# Side-chain replacements in a minibinder against a conserved Methanobacteriaceae protein

A tryptophan on one of the target's helices marks the binding site, offering a broad aromatic face beside the edge of a β-sheet. The target is a conserved protein from Methanobacteriaceae, and the binder is an 88-residue minibinder. All structures and binding outcomes here are computational predictions, and none comes from an experiment.

Target sequence: MYSKILLPTDGSKQANKAAEHAIWIARESGAEIIALTVMETSSLVGLPADDLIIRLREMLEEEASRSLEAVKKLVEESGADIKLTVRTDEGSPAEAILRTVEKEGVDLVVMGTSGKHGLDRFLLGSVAEKVVRSAGCPVLVVH

Starting binder: GLAAIVEALRAVLLDPDRFRSFERSLLEVRGRPIRFTAAGVRFEISRDGDKVFLALEDPEGVAITFSVPADPRPIREFADELRAVLSR

Structure prediction before any mutation:
């Protein structure tokens, strides 16, 4: 019985499709969902202008907020009684996801990808590929 | 869509004989993928390194992939957990 599902989200349509699958599993298993958005601050390292960094960070924070609100709405619209925890982390998405799996005792990751469709193996996006390779629990990728 | 994927998983996982074959396929897959169809959905079980993959694709191209550690205990737990989700 799954107890804790990690749902990384960037607010994209692919992430919302993944959220639908996570909600289905949580409803049927009684698992809680951790919705995780990651501000990709690794791209800000080494930039020379402090005010530019501040403006870029504010944009990332706003984008993170919108991504988490999208998941909240999907859970509400499902009508399911699901415990939803929202989290924001920083840095590399794959590393943040893997860190959260270990620290929170996640037993299923559900995530989307913009990779190609079909049953051709290994046409995953770079984040999904890294998570699939390294996670110690099952990973559901929704294409 | 999701409904088609769920129906196909039920057709395989809730039938005892098909479940046994499904679990065996996850445990035994090596270099050649194992492919079959259930309820109109294509299944592929494959292995790459220390991961086993279960991929499903419906006729309209909606696809999902499970990745599972390629060890007997994680695989048996995955199969049992997925069947439990579908049993409700």
């Amino acid at each position: 019985m799954y107890s804790k599902i990690l749902l990384p989200t960037d607010g994209s349509k692919q992430a919302n499709k993944a959220a639908e699958h996570a909600i289905w599993i949580a409803r049927e298993s009684g698992a809680e969902i951790i919705a995780l958005t990651v501000m990709e601050t690794s791209s800000l390292v080494g930039l020379p202008a402090d005010d530019l960094i501040i403006r870029l960070r504010e944009m990332l924070e706003e984008e993170a907020s919108r991504s988490l609100e999208a998941v909240k709405k999907l859970v509400e619209e499902s009508g399911a009684d699901i415990k939803l925890t929202v989290r924001t982390d920083e840095g590399s998405p794959a590393e943040a996801i893997l860190r959260t799996v270990e620290k929170e005792g996640v037993d299923l990751v559900v995530m989307g990808t913009s990779g190609k469709h079909g049953l051709d193996r290994f046409l995953l996006g770079s984040v999904a590929e890294k998570v699939v390779r390294s996670a110690g629990c099952p990973v559901l990728v929704v294409h | 869509g999701l409904a088609a994927i769920v129906e196909a998983l039920r057709a395989v996982l809730l039938d005892p004989d098909r479940f046994r074959s499904f679990e065996r396929s996850l445990l035994e897959v090596r270099g050649r993928p194992i492919r079959f169809t259930a309820a109109g959905v294509r299944f592929e079980i494959s292995r790459d390194g220390d991961k086993v993959f279960l991929a499903l694709e419906d006729p309209e191209g909606v696809a999902i992939t499970f990745s599972v550690p390629a060890d007997p205990r994680p695989i048996r737990e995955f199969a049992d957990e997925l069947r439990a989700v579908l049993s409700r």

At the start, binder A63, T65 and S67 in strand 4 pair with the backbone of target H143, V141 and V139. Binder helices 1 and 3 cover the tryptophan, W24. Each design makes a replacement in the template, meaning the best binder so far, and is compared with it.

## The C-terminus and strand 4

R88N shortens the binder's last residue, which rests against target E28. Predicted affinity decreases, and the binder has no reliable placement. Losing a positive charge near the glutamate may matter in this template.

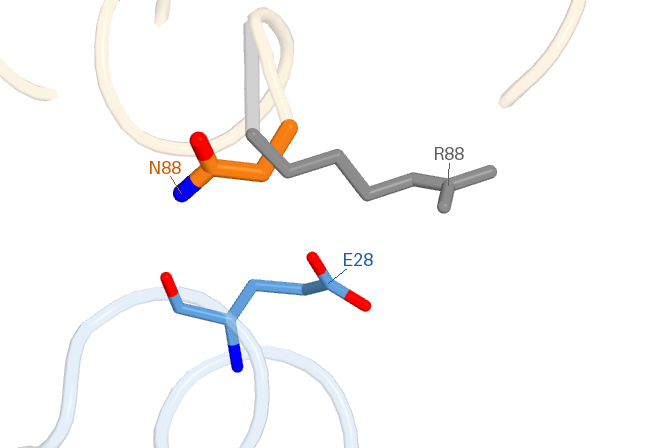
R88N overlaid on the template pose beside target E28, with the old side chain gray, the new one orange and target residues blue. The close-ups each come from a single predicted structure, whose polar contacts are dashed; the description keeps to bonds found in a majority of the models.

P69E replaces a strand 4 proline that grazes target G136, C137 and P138. The design scores below the template, and its docking is uncertain. Proline may steady the end of the strand, whereas glutamate brings flexibility and charge to an uncharged patch.

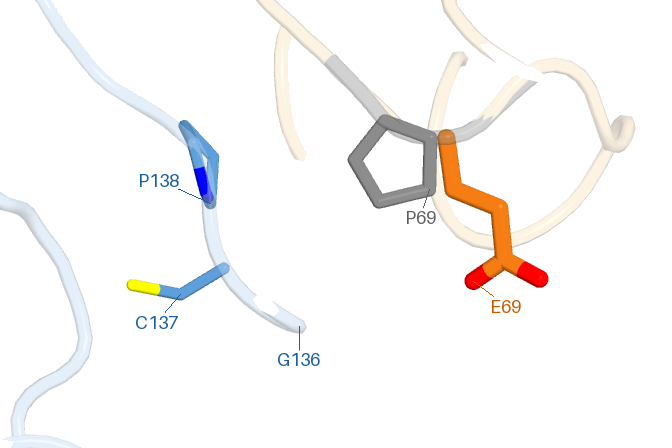
P69E on the template pose, with target G136, C137 and P138.

S67M enlarges a serine that lies against target V132 and pairs with the V139 backbone. Predicted binding is reduced. No dependable complex emerges, perhaps because methionine is too long to fit beside the paired strands.

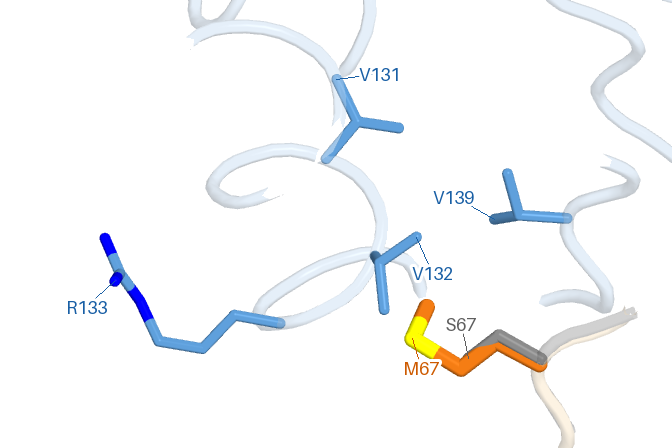
S67M on the template pose, with target V131, V132, R133 and V139.

T65V alters a threonine that pairs with the backbone of target V141 and hydrogen-bonds to H143. The calculation disfavors it and leaves the binding mode unresolved. Valine has nearly the same shape but no hydroxyl, which suggests that the bond to H143 matters.

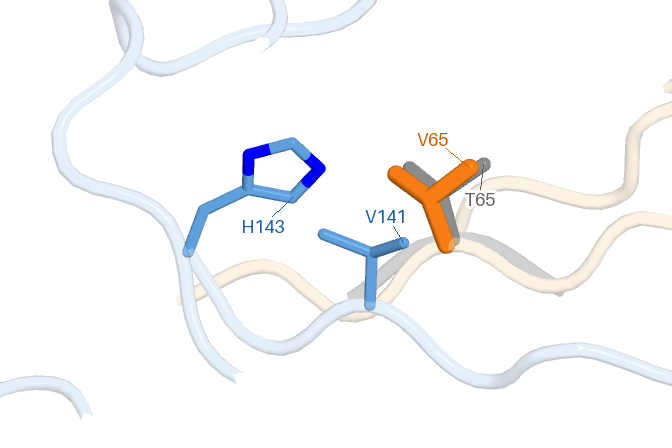
T65V on the template pose, with target V141 and H143.

## The helices and the flanking sheet

E81D shortens a helix 3 glutamate that contacts target M1 and Y2 and hydrogen-bonds to their backbone. Predicted affinity increases sharply, and this design becomes the template. The aspartate still touches both residues but bonds only to M1. A shorter, less flexible acid may be easier to hold against the target's N-terminus, although the contacts do not explain so large a gain.

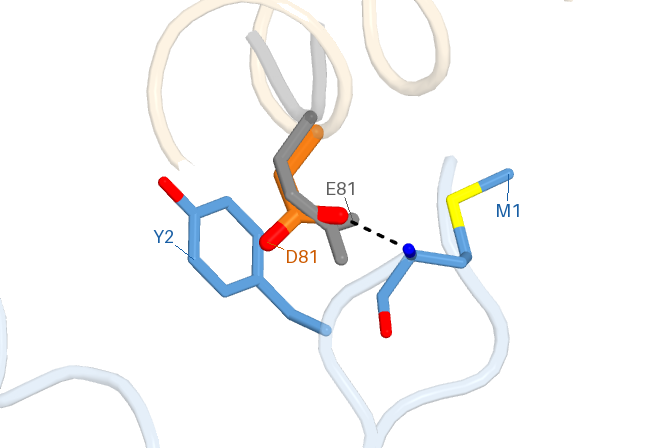
E81D with target M1 and Y2.

A8G removes a helix 1 methyl group that has no lasting contact with the target. Predicted binding is essentially unchanged, so the template keeps alanine. Glycine also stays clear of the target, and new contacts from binder R42 and E57 to target L119 bring no evident benefit.

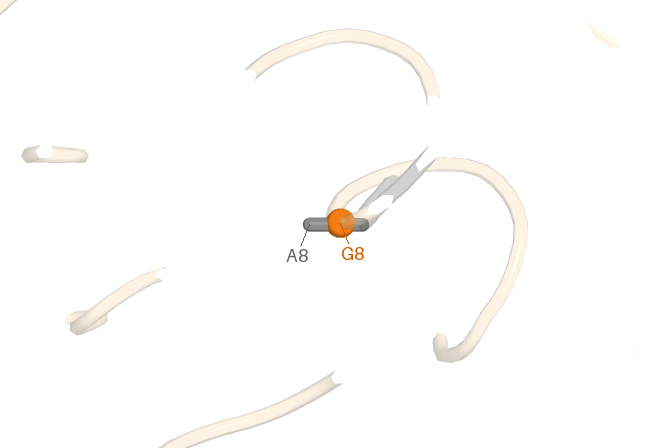
A8G, with no target residue close enough to draw.

S46F puts an aromatic ring on strand 2, where serine makes no steady target contact. It scores far below the template and cannot be docked with confidence. The ring may crowd the nearby target loop that carries L119 and F122.

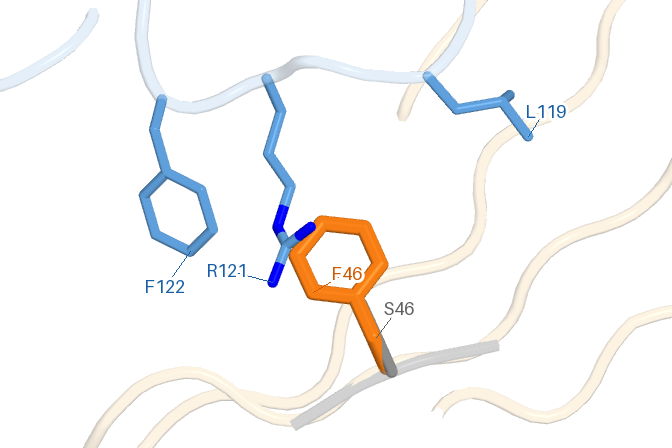
S46F on the template pose, with target L119, R121 and F122.

L82H replaces a helix 3 leucine that brushes target Y2. The replacement is computed to be unfavorable. Histidine lies against Y2 and hydrogen-bonds to it, but binder V85 loses contact with target Y2 and I25. The new bond apparently fails to repay the lost nonpolar packing.

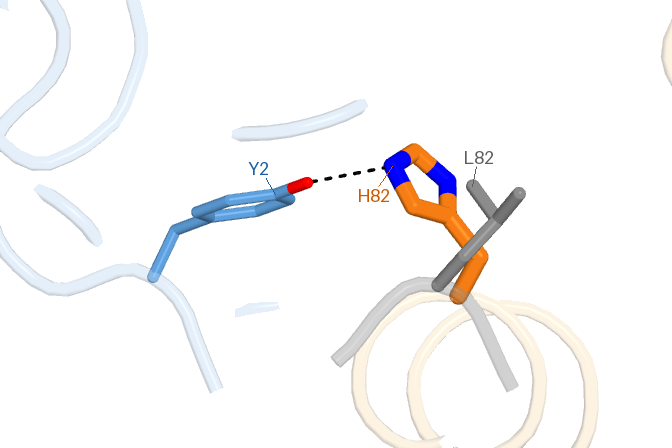
L82H with target Y2.

R88L makes the terminal residue nonpolar, where arginine now only skims target E28. Predicted affinity decreases steeply, and the binder's position becomes uncertain. A likely reason is that leucine offers this glutamate neither an opposite charge nor a side-chain hydrogen bond.

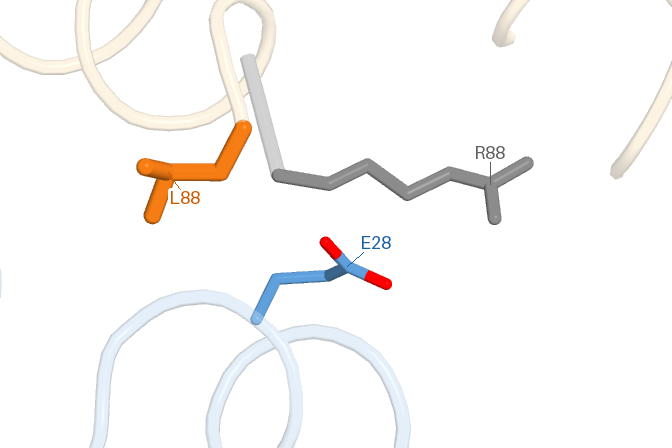
R88L with target E28.

E57R reverses the charge of a strand 3 residue with no consistent target contact. It scores about level with the template and is not retained. Arginine just reaches target H117, probably too lightly to matter.

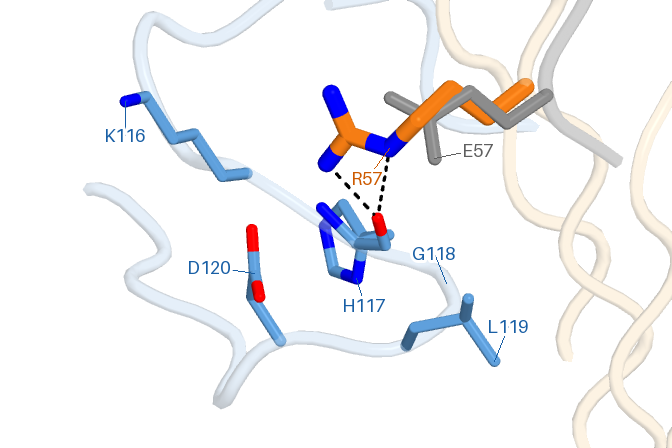
E57R with the target loop from K116 to D120, including H117.

D81L removes the carboxylate that bonds to the backbone of target M1 and sits against M1 and Y2. Predicted binding is reduced. Leucine keeps only the Y2 contact, binder V85 loses touch with Y2, and binder E57 now meets target L119. Together with E81D, this suggests that the site prefers a short side chain that can accept a hydrogen bond.

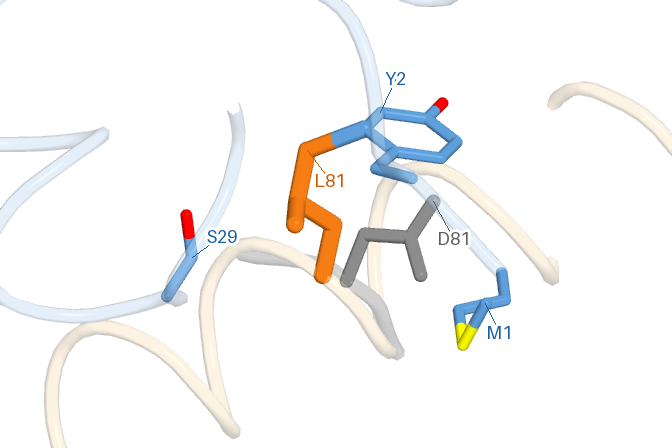
D81L with target M1, Y2 and S29.

K51E reverses the charge of a strand 3 lysine that bonds to the backbone of target V132 and A135 and leans on R133. The calculation strongly disfavors it and yields no trustworthy pose. Despite the nearby arginine, a carboxylate may be repelled by the backbone carbonyl oxygens that received the lysine's bonds.

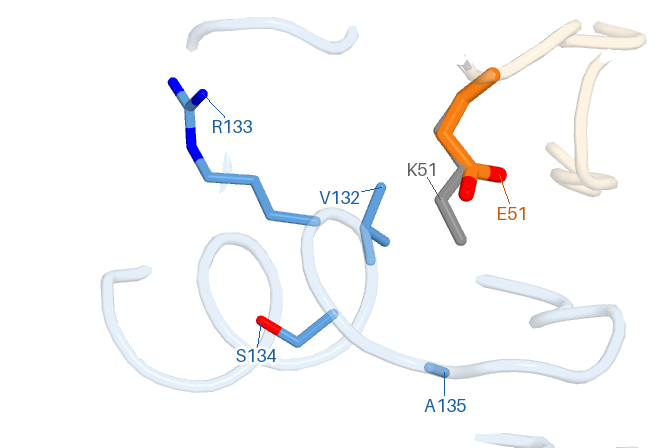
K51E on the template pose, with target V132, R133, S134 and A135.

D48S removes a strand 2 charge that has no regular partner on the target. The design scores below the template. Serine finds no partner either, while binder R42 and E57 meet target L119 and binder E44 approaches target D120. Repulsion between those acids may contribute, though the link is indirect.

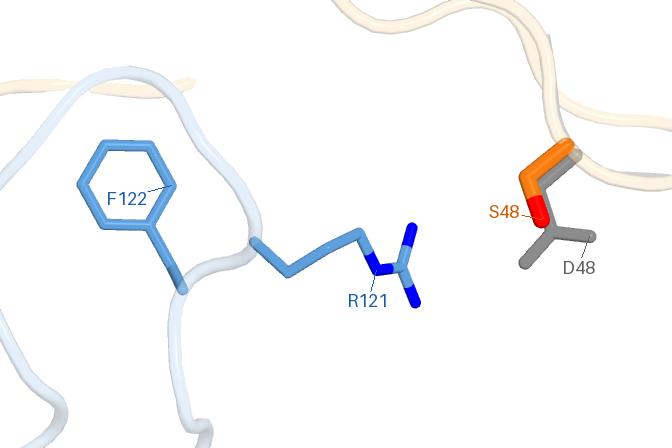
D48S with target R121 and F122.

## The end of helix 3 and strands 3 and 4

S87A removes a helix 3 hydroxyl that makes no sustained target contact. Predicted affinity stays about the same, and serine is kept. Alanine is equally uninvolved, as expected for a position outside the interface.

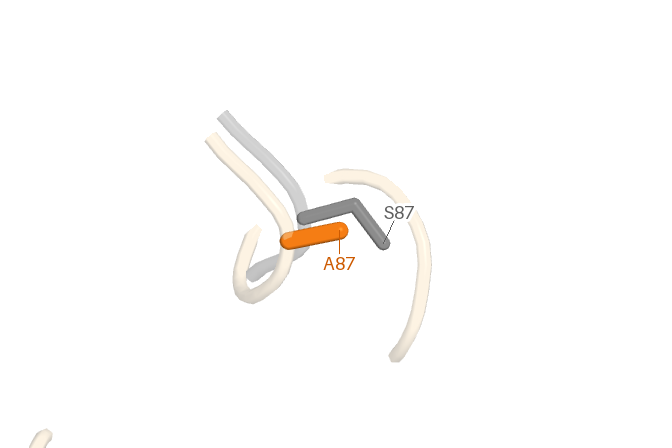
S87A, with no target residue within drawing range.

R88N, now made in the template carrying D81, again replaces the arginine, here in slight contact with target E28. Predicted binding is improved, and E81D+R88N becomes the template. Asparagine hydrogen-bonds to the E28 backbone, and binder R42 gains contact with target L119. The same replacement is disfavored alongside E81, so D81 may seat the helix end where a short amide can reach that backbone.

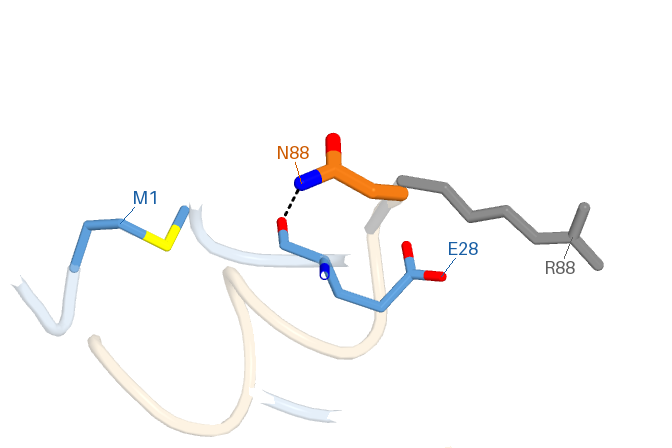
R88N with target M1 and E28.

V62D places an acid on strand 4, where valine has no stable contact with the target. The calculation strongly favors it, and it joins the template. Aspartate forms a salt bridge with target K17, while contacts lapse between binder R42 and target L119 and between binder I64 and target H21. The charge pair probably outweighs those losses by anchoring this end of the strand.

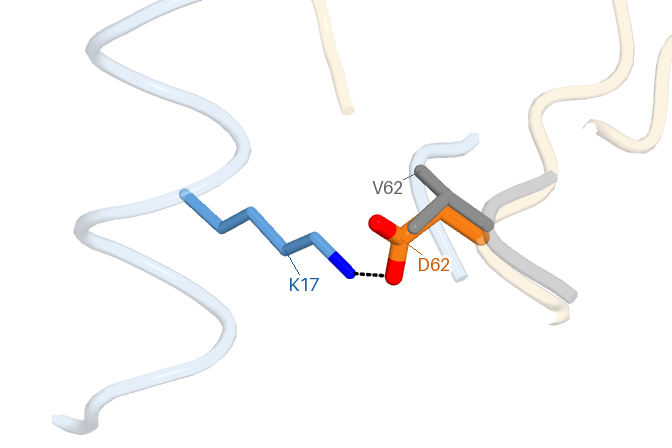
V62D with target K17.

V85Y enlarges a helix 3 valine nestled among target Y2, W24, I25 and E28. Predicted affinity decreases greatly. Tyrosine reaches target M1 and S29 and keeps Y2, I25 and E28, but gives up W24. The ring seems too large for the hollow that valine fills.

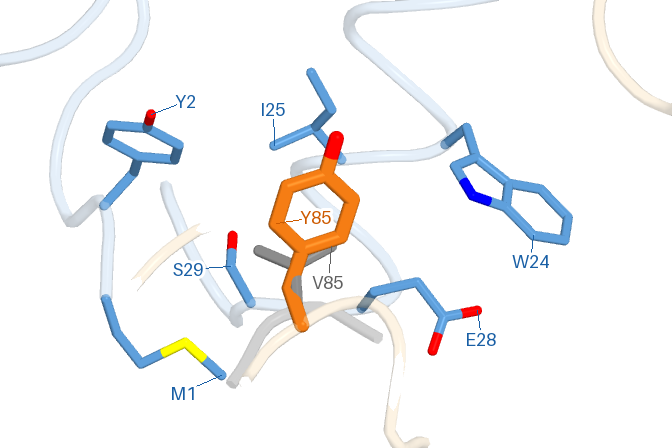
V85Y with target M1, Y2, W24, I25, E28 and S29.

K51L substitutes a nonpolar side chain for the lysine that contacts target R133 and bonds to the V132 and A135 backbone. Predicted binding is about unchanged, and lysine stays. Leucine rests against V132 and R133, so packing can apparently stand in for the hydrogen bonds. The K51E penalty therefore more likely reflects the added negative charge than the lost bonds.

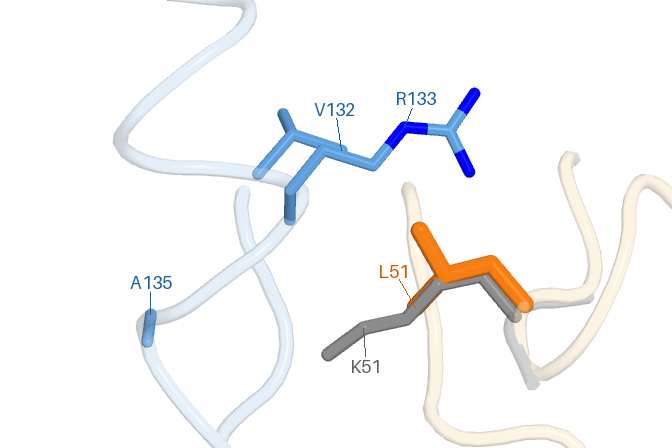
K51L with target V132, R133 and A135.

## The interface as a whole

The best design of the series is V62D+E81D+R88N. It scores far above the start, and its interface is predicted with confidence.

Final binder: GLAAIVEALRAVLLDPDRFRSFERSLLEVRGRPIRFTAAGVRFEISRDGDKVFLALEDPEGDAITFSVPADPRPIREFADDLRAVLSN

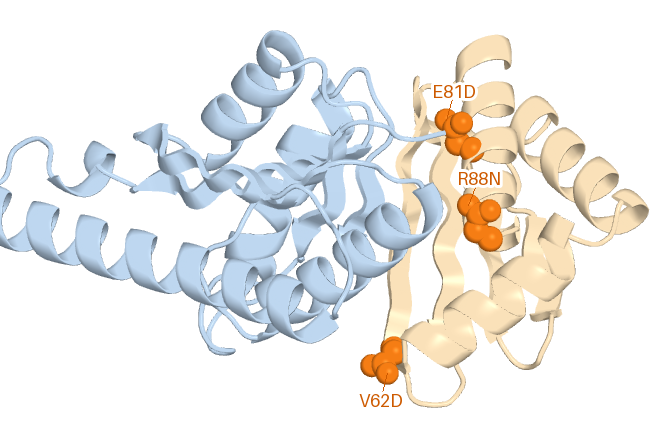
The final complex, with the target pale blue, the binder pale orange and side chains that differ from the start as orange spheres.

The predictions favor a binder that extends the target's sheet through positions 63, 65 and 67 and covers the adjacent nonpolar surface. Binder L2, V6, V85 and L86 surround target W24, while binder F53, I64, F66, V68 and F78 cover target V132, P138, L140 and V142. Of these nonpolar binder residues only V85 is varied, and the compact valine is strongly preferred to tyrosine. Along strand 4, the calculation prefers a hydroxyl at 65, a small residue at 67 and proline at 69.

Around this core, the predictions favor short polar side chains with specific partners: aspartate at 62 for target K17, aspartate at 81 for the target's N-terminal backbone and, with D81 present, asparagine at 88 for the backbone of target E28. Binder position 51 accepts lysine or leucine. The calculation disfavors an acid at 51, added bulk at 46, 67 or 85, leucine at 81 or 88, histidine at 82 and serine in place of D48.